Side-chain requirements of a minibinder against a Streptomyces sigma-70 region 4 protein

A phenylalanine stands on a loop of the target, offering an aromatic ring to any partner that lies along the neighbouring helices. It belongs to an RNA polymerase sigma-70 region 4 domain-containing protein from Streptomyces, paired here with a helical minibinder of 71 residues. Nothing here rests on measurement; every structure and effect is predicted.

Target sequence: MGDRGAAEERRTAEFGTFVAGASGRLLHLGALLTTEPFGTASPHSRPSDSHPTDSDTGPAAHRTDLELLPAARKLLLHALARTYAGWDLLRQEDPYDRTRRELVDRFSHTAHHHRRSRGGTLGPLAPHERVVLVLRLFEDVPQGQVAAMLGLSEERVTAVHERALETMHPLAVARFGRHPARTHG

Starting binder sequence: MSTEEKIRFIKEVFREEEKEFMMKLLDIELKEKGLSEEERKELLELFDELWDENDGHAEETFRFIRKILNS

Folding the sequences together gives this model.
Amino acid sequence: MGDRGAAEERRTAEFGTFVAGASGRLLHLGALLTTEPFGTASPHSRPSDSHPTDSDTGPAAHRTDLELLPAARKLLLHALARTYAGWDLLRQEDPYDRTRRELVDRFSHTAHHHRRSRGGTLGPLAPHERVVLVLRLFEDVPQGQVAAMLGLSEERVTAVHERALETMHPLAVARFGRHPARTHG
Amino acid sequence: MSTEEKIRFIKEVFREEEKEFMMKLLDIELKEKGLSEEERKELLELFDELWDENDGHAEETFRFIRKILNS
Repeated sequence: MGDRGAAEERRTAEFGTFVAGASGRLLHLGALLTTEPFGTASPHSRPSDSHPTDSDTGPAAHRTDLELLPAARKLLLHALARTYAGWDLLRQEDPYDRTRRELVDRFSHTAHHHRRSRGGTLGPLAPHERVVLVLRLFEDVPQGQVAAMLGLSEERVTAVHERALETMHPLAVARFGRHPARTHG
Repeated sequence: MSTEEKIRFIKEVFREEEKEFMMKLLDIELKEKGLSEEERKELLELFDELWDENDGHAEETFRFIRKILNS
């Protein structure tokens, strides 16, 4: 009881510290993959939701978080559970890198649930294009490591990456207003 | 258009979205702690300033604001 209980408490505390520091970025990564929007809340009039019946305790706050980005949260919770299950076996691997790998793996195996855009920024991309673009440009993972992670050749990763760039570039330019150059007629 | 230029614009989208995403998460946490709309606005503006000073290190920015809330 004593030593095993103390060891379990330390592991749980270490994991909780990791989650507190990493979950925001990993949730964002998940939302980029699932194309769930997060910054486009319209100031629509839904004052009928003003009654505070959803909580007499802290569960209301937790429930509100779960309703936000449900597909991304599901991916994150799966990845976190996998990382916790192997916590004592991590050794030299960064828990962030392990959790990111678990999240991407789960997304890839369930990609059919995420084909249609939900309105997020990467909606124009196919699921496999989103994975490559996010790992390369959002997470700055080197191309060879992306290839190894996904089980693809580097040539395949390059082709997917370039296609994703072609799709996303015009949208990125339009979003930032002033265009670097105007095309001739 | 060069590949490097395309990457530059797309990375700017990601950087801006990361800031906005983290500010939205912070606002949710502040609202759950019961802060007024004005108090939340002030702390979100502080986040924005600290984000720039910390070169986008969201964890340090978030940790600093949490210390203020718990003091």

The binder's first helix runs from target Leu165 and His169, past Leu137 and Phe138, to that loop residue, Phe38. Each mutant is made from, and compared with, the template, meaning the best design so far. All mutations are in the binder.

The first mutant combines K6R, V13A and F14K. Binder Lys6 forms a salt bridge with target Glu166, Val13 rests on Ala172, Arg175 and Phe176, and Phe14 sits among Leu32, Leu122, Leu133, Leu137 and Phe138. The mutant is predicted to underperform the template by a wide margin. No reliable binding mode emerges, plausibly because a charged lysine suits that hydrophobic pocket poorly, although the other mutations may contribute.

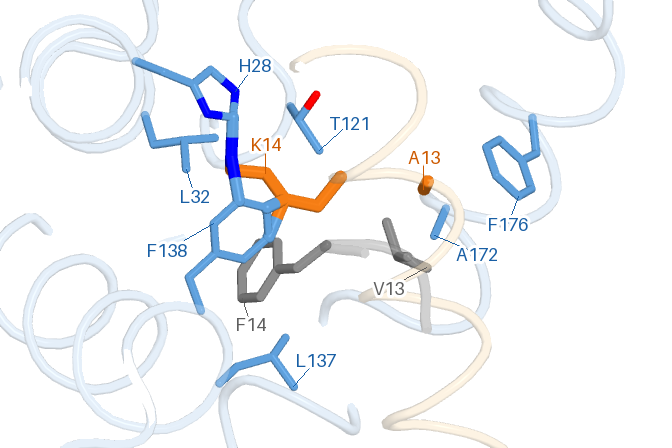
F14K and V13A near target Leu137, Phe138 and Phe176, with old side chains gray, new ones orange and target residues blue. Dashes in these pictures mark polar contacts in a single prediction; the description keeps to bonds found in a majority of the models.

In E12F, L25E and R66Q, binder Glu12 gives up its place against target Phe176, Leu25 grazes Gly24 and Leu27 before mutation, and Arg66 grazes Ala20. Together the mutations disfavor predicted binding. Phe12 and Gln66 find no lasting partner, Glu25 only brushes target Leu68 and Arg73, and the binder shifts, drawing its Ile10 away from target Met168 and His169. Looser packing along the helix may explain the decline.

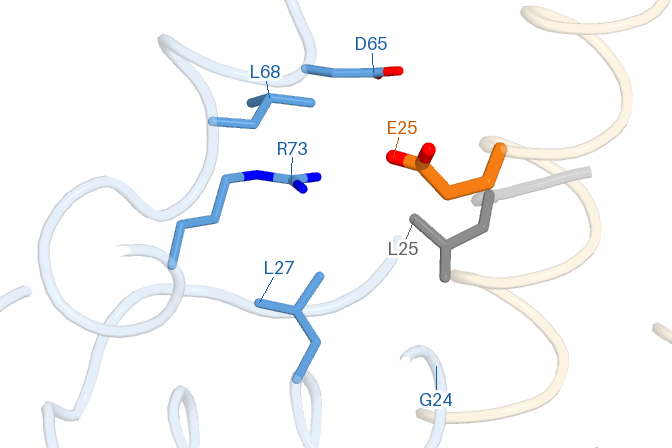
L25E with target Gly24, Leu27, Leu68 and Arg73.

F9L, I10V and E17A all fall on the first helix. Binder Phe9 touches target Val173, Ile10 lies against Leu137, Leu165, Met168 and His169, and Glu17 hydrogen-bonds to Thr121 and pairs with Arg175. When modelled, the combination hurts binding. Leu9 and Ala17 make only glancing contacts, and Val10 falls short of target His169. All three side chains shrink, so the loss cannot be assigned to any one.

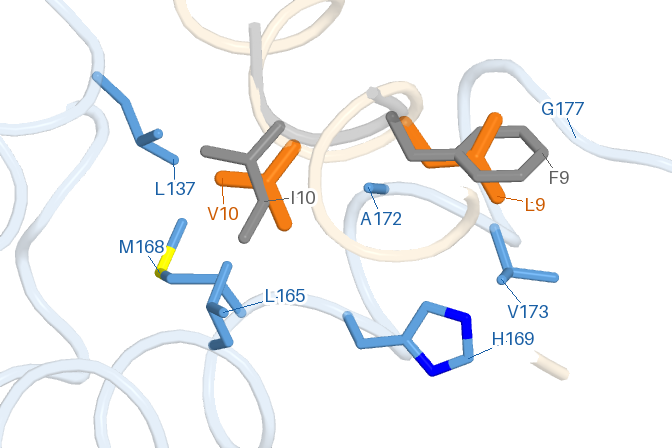
I10V and F9L beside target Leu137, Leu165, His169 and Val173.

F9W, E12Q and E16Q replace the binder ring on target Val173 and the glutamates on target Phe176. Their computed effect on binding is essentially nil. Trp9 spreads onto target His169, Ala172 and Phe176, and both glutamines keep Phe176. This surface seems to tolerate a larger ring and neutral amides without rewarding them, and the template is unchanged.

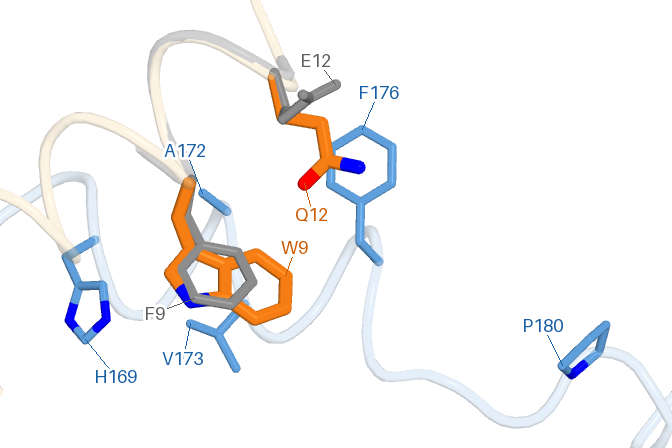
F9W and E12Q with target His169, Val173 and Phe176.

E17M, E18Y and F21E alter the middle of the helix. Binder Glu17 engages target Thr121 and Arg175, Glu18 pairs with Arg25, and Phe21 nestles among Leu27, His28, Phe38 and Leu69. This binder is expected to fall far short of the template. It cannot be placed with confidence, and a carboxylate in the largely nonpolar site of Phe21 is a likely cause.

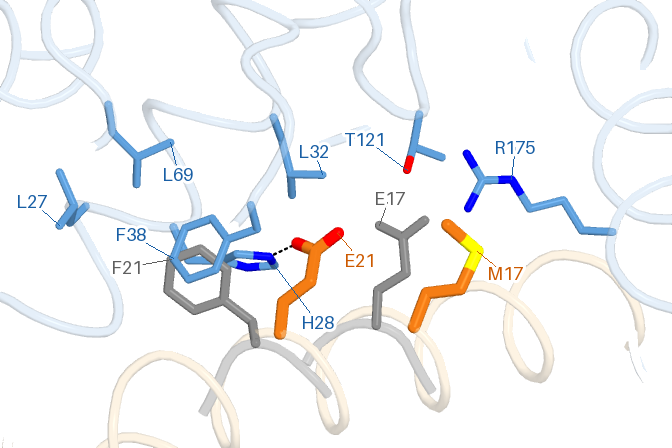
F21E and E17M near target Leu27, His28, Phe38 and Thr121.

W51F, N54G and E59D lie outside the first helix. Binder Trp51, in the second helix, and Asn54, in the following loop, have no stable target contact, while Glu59 in the third helix skims target Gly21. These mutations favor predicted binding, and the mutant becomes the template. Asp59 now lies against target Arg25, and binder Arg63 against Gly21. An acid beside arginine is electrostatically reasonable and glycine may ease the turn, but neither effect is isolated.

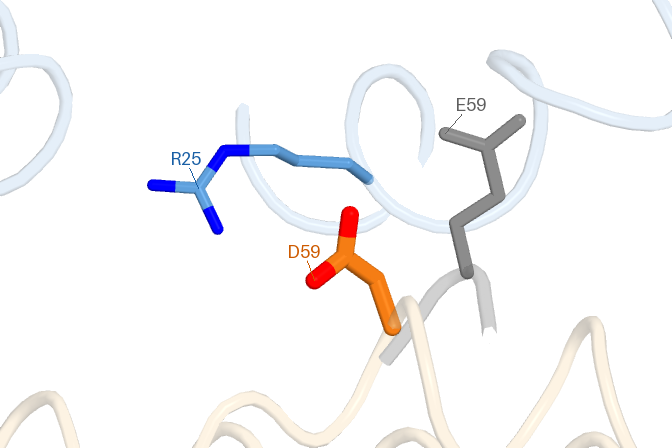
E59D and target Arg25, with the old binder laid onto the new pose.

On this template, K6N, K11V and F21M replace the lysines paired with target Glu166 and Asp140, along with the ring between target Leu27 and Phe38. In the prediction, they hurt binding severely. No dependable pose remains, perhaps because the salt bridges disappear just as a flexible chain replaces a flat anchor.

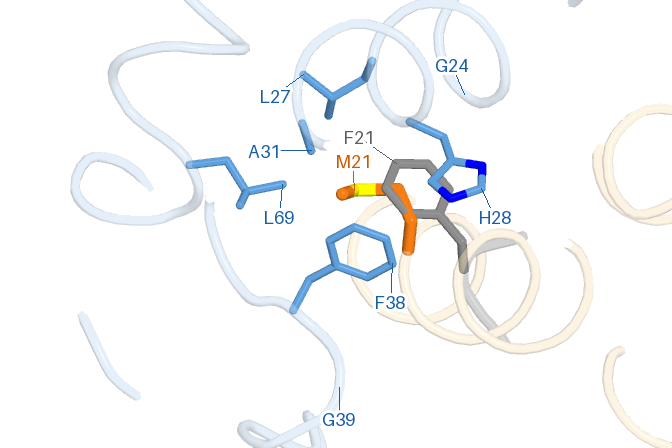
F21M among target Leu27, His28, Phe38 and Leu69.

E20L, K24R and L25I face the target's loop. Binder Glu20 brushes target Gly39, while Lys24 and Leu25 both lean on Phe38, the lysine also hydrogen-bonding to its backbone. The expected effect is to reduce binding. Arg24 turns to target Asp65, Ile25 loses contact, and Leu20 scarcely reaches Phe38. The new salt bridge apparently does not repay the lost hold on the loop.

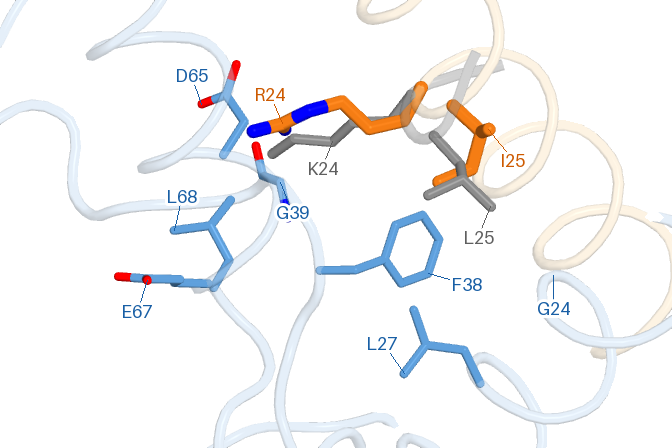
K24R and L25I with target Phe38, Gly39 and Asp65.

E5K, L25A and D55Y change the same leucine on target Phe38, plus two binder residues without steady target contacts. The mutant is predicted to underperform the template. None of the new side chains engages the target, and binder Ile28 also leaves Phe38. Alanine is probably too short to support this patch, though the loss of negative charge could also matter.

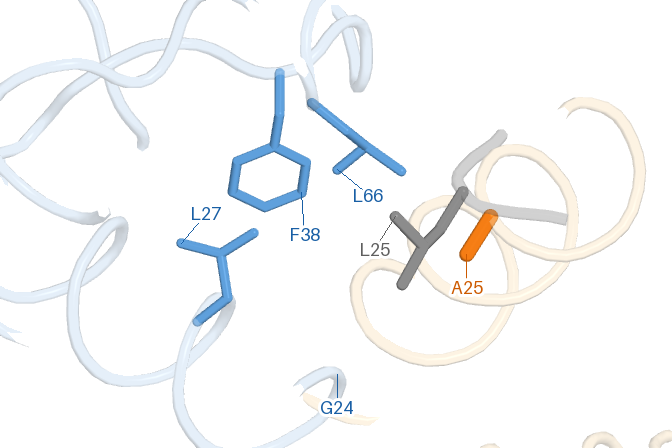
L25A near target Gly24, Leu27, Phe38 and Leu66.

K6R, F9R and F14W affect the bridge to target Glu166, the packing on Val173 and Pro180, and the pocket around Leu133 and Phe138. They strongly disfavor modelled binding, and no trustworthy complex results. Tryptophan may be too bulky for the pocket, and arginine may be a poor partner for target Val173.

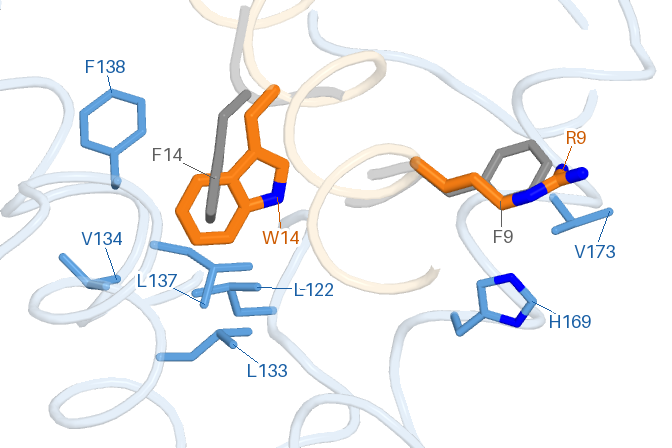
F14W and F9R with target Leu133, Leu137, Phe138 and Val173.

K6L, F9S and I10Q replace binder residues facing target Glu166, Val173 and the cluster of Leu137, Leu165 and Met168, respectively. Evaluated computationally, they hurt binding greatly. The binder has no well-defined position, as might follow from removing a salt bridge while turning polar groups toward a hydrophobic surface.

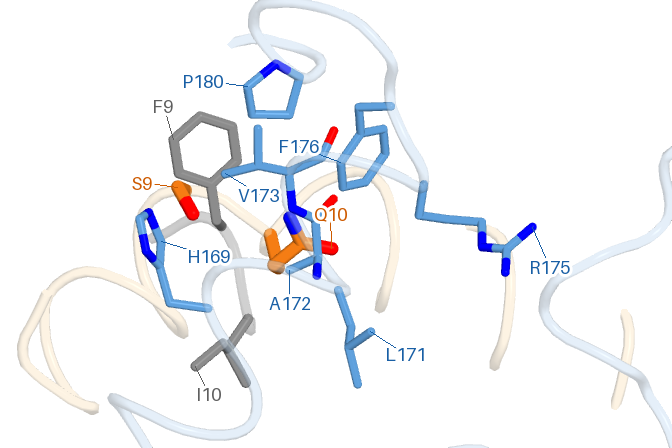
I10Q and F9S near target His169, Val173 and Phe176, with the mutant laid onto the earlier design's pose.

The next mutant carries K6Y, R8L and F21Y. In the template, Lys6 meets target Glu166 and His169, Arg8 grazes Thr183, and Phe21 contacts Leu27, His28, Phe38 and Leu69. The predicted result is a large reduction in binding. The binder shifts, with Tyr6 hydrogen-bonding to the backbone of target Met168 and His169 and Leu8 making no steady contact. Tyr21 touches target Phe38 and Leu66 but leaves Leu27 and His28. The new hydrogen bonds seem not to offset the lost salt bridge and displaced packing.

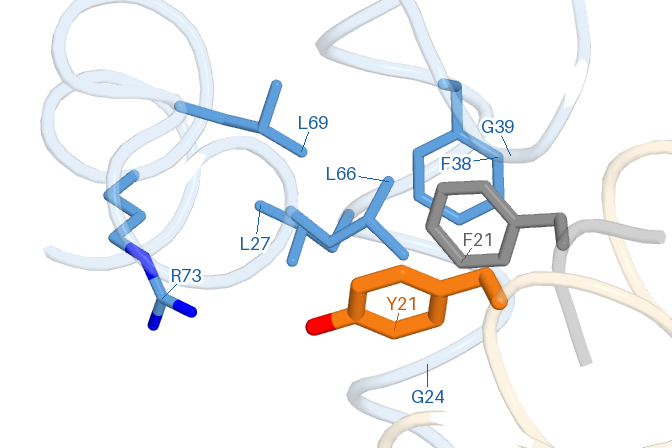
F21Y with target Leu27, Phe38, Leu66 and Leu69.

Among the sites of E5S, E18W and I28R, binder Glu5 has no regular partner, Glu18 meets target Arg25 and His28, and Ile28 rests on Phe38. The mutations disfavor computed binding. Arg28 pairs with target Asp65, and Trp18 takes up the very target residues that surround Phe21 in the template. Competition for that site may drive the accompanying shift, which pulls binder Ile10 off target Leu165 and Met168.

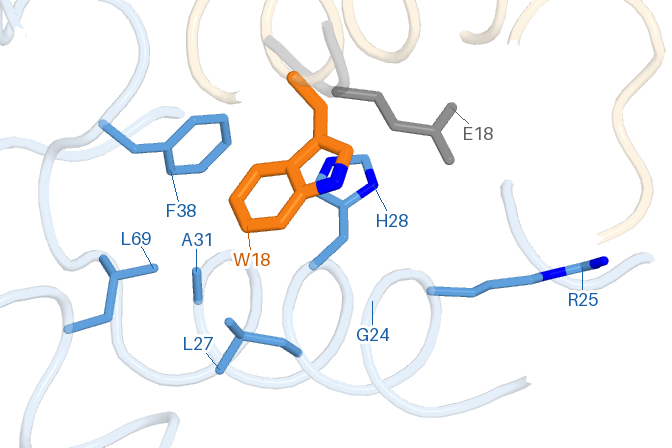
E18W beside target Arg25, Leu27, His28 and Phe38.

R8Q, F9L and F21Y revisit the binder residues near target Thr183, Val173 and Leu27, respectively. On modelling, this set hurts binding. Gln8 lies free and Leu9 packs against target Ala172, Val173 and Phe176, but the pose moves and Tyr21 again lacks contact with Leu27 and His28. The recurrence suggests that the added hydroxyl keeps the ring from seating fully.

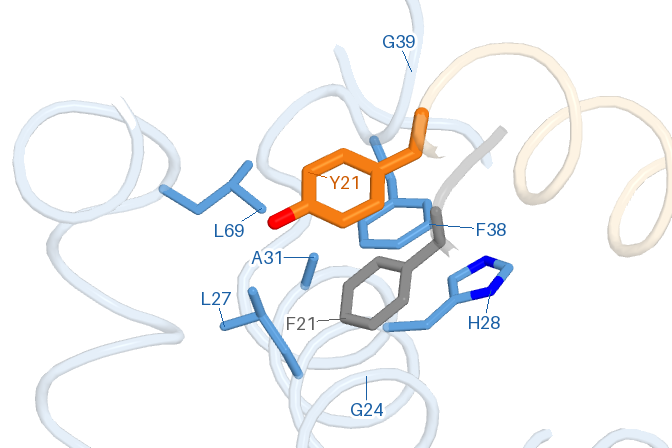
F21Y near target Leu27, His28, Phe38 and Leu69.

F14L, E17A and E20H change the binder ring in the pocket at target Leu133 and Phe138, the glutamate hydrogen-bonded to Thr121, and the glutamate skimming Gly39. Their predicted effect is to improve binding greatly, and this mutant becomes the template. Leu14 keeps only target Leu137 and Phe138, Ala17 rests on Thr121, and His20 brushes Gly39. Elsewhere, binder Ile10 gains target Leu133 and His169, while Glu18 trades its bridge to Arg25 for packing on Phe138. Smaller side chains may let the helix settle more closely. E17A also occurs in an earlier mutant predicted to bind less well, so it does not guarantee a gain.

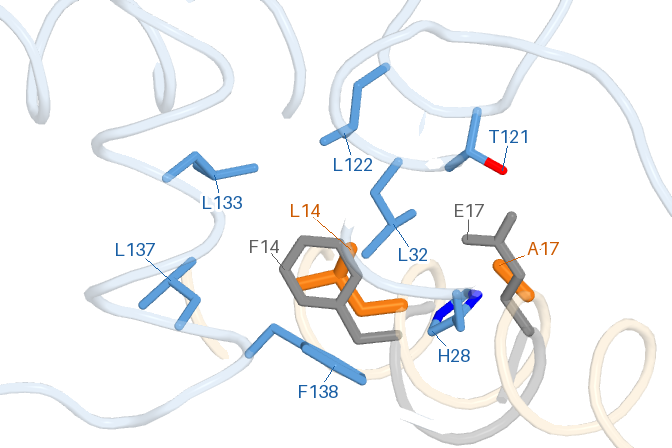
F14L and E17A with target Thr121, Leu133, Leu137 and Phe138.

K6Q, I10Q and E16D are made on the new template, where Lys6 pairs with target Glu166, Ile10 sits in the cluster around Leu137 and Met168, and Glu16 meets Arg175 and Phe176. The mutant is expected to underperform the template by far. No credible pose is found, which is again consistent with glutamine being too polar for position 10, though disrupted salt bridges may share the blame.

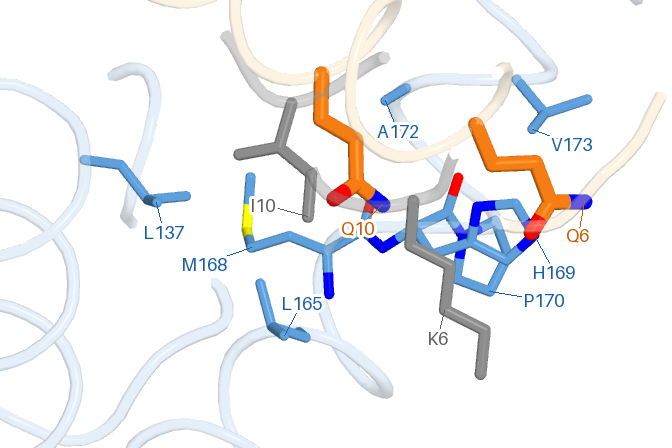
I10Q and K6Q near target Leu137, Leu165 and Met168, with the mutant laid onto the earlier design's pose.

The best design overall carries F14L, E17A, E20H, W51F, N54G and E59D. It is predicted to bind far better than the starting binder, through a confidently modelled interface.

Final binder sequence: MSTEEKIRFIKEVLREAEKHFMMKLLDIELKEKGLSEEERKELLELFDELFDEGDGHADETFRFIRKILNS

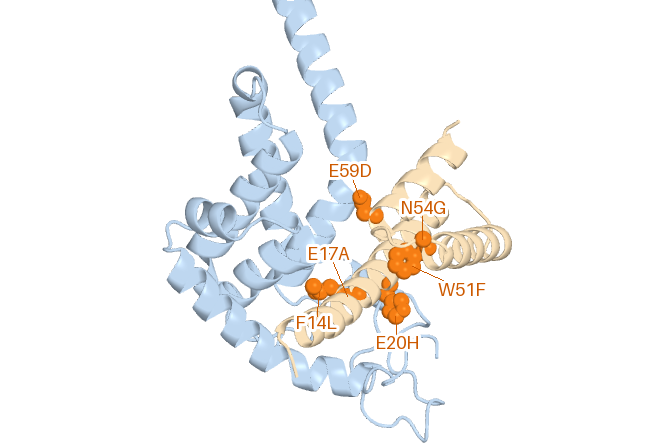
The whole final complex, with the target pale blue, the binder pale orange and side chains that differ from the start as orange spheres.

Because the mutations come in groups, preferences at single positions remain inferences. The predictions favor a binder helix with a well-fitted hydrophobic face: isoleucine at 10 against target Leu133, Leu137, Leu165 and Met168, leucine at 14 against Leu137 and Phe138 (accompanied by alanine at 17), and phenylalanine at 21 among Leu27, His28, Phe38 and Leu69. They also favor an aromatic ring at binder position 9, and keeping Lys24, Leu25 and Ile28 near target Phe38. At the edges, binder Lys6, Lys11 and Glu16 complement target Glu166, Asp140 and Arg175, while binder Asp59 lies against Arg25. The predictions weigh against polar or charged side chains at positions 10, 14 and 21, against larger rings at 14, 18 and 21, and against exchanging packing on target Phe38 for a salt bridge to Asp65.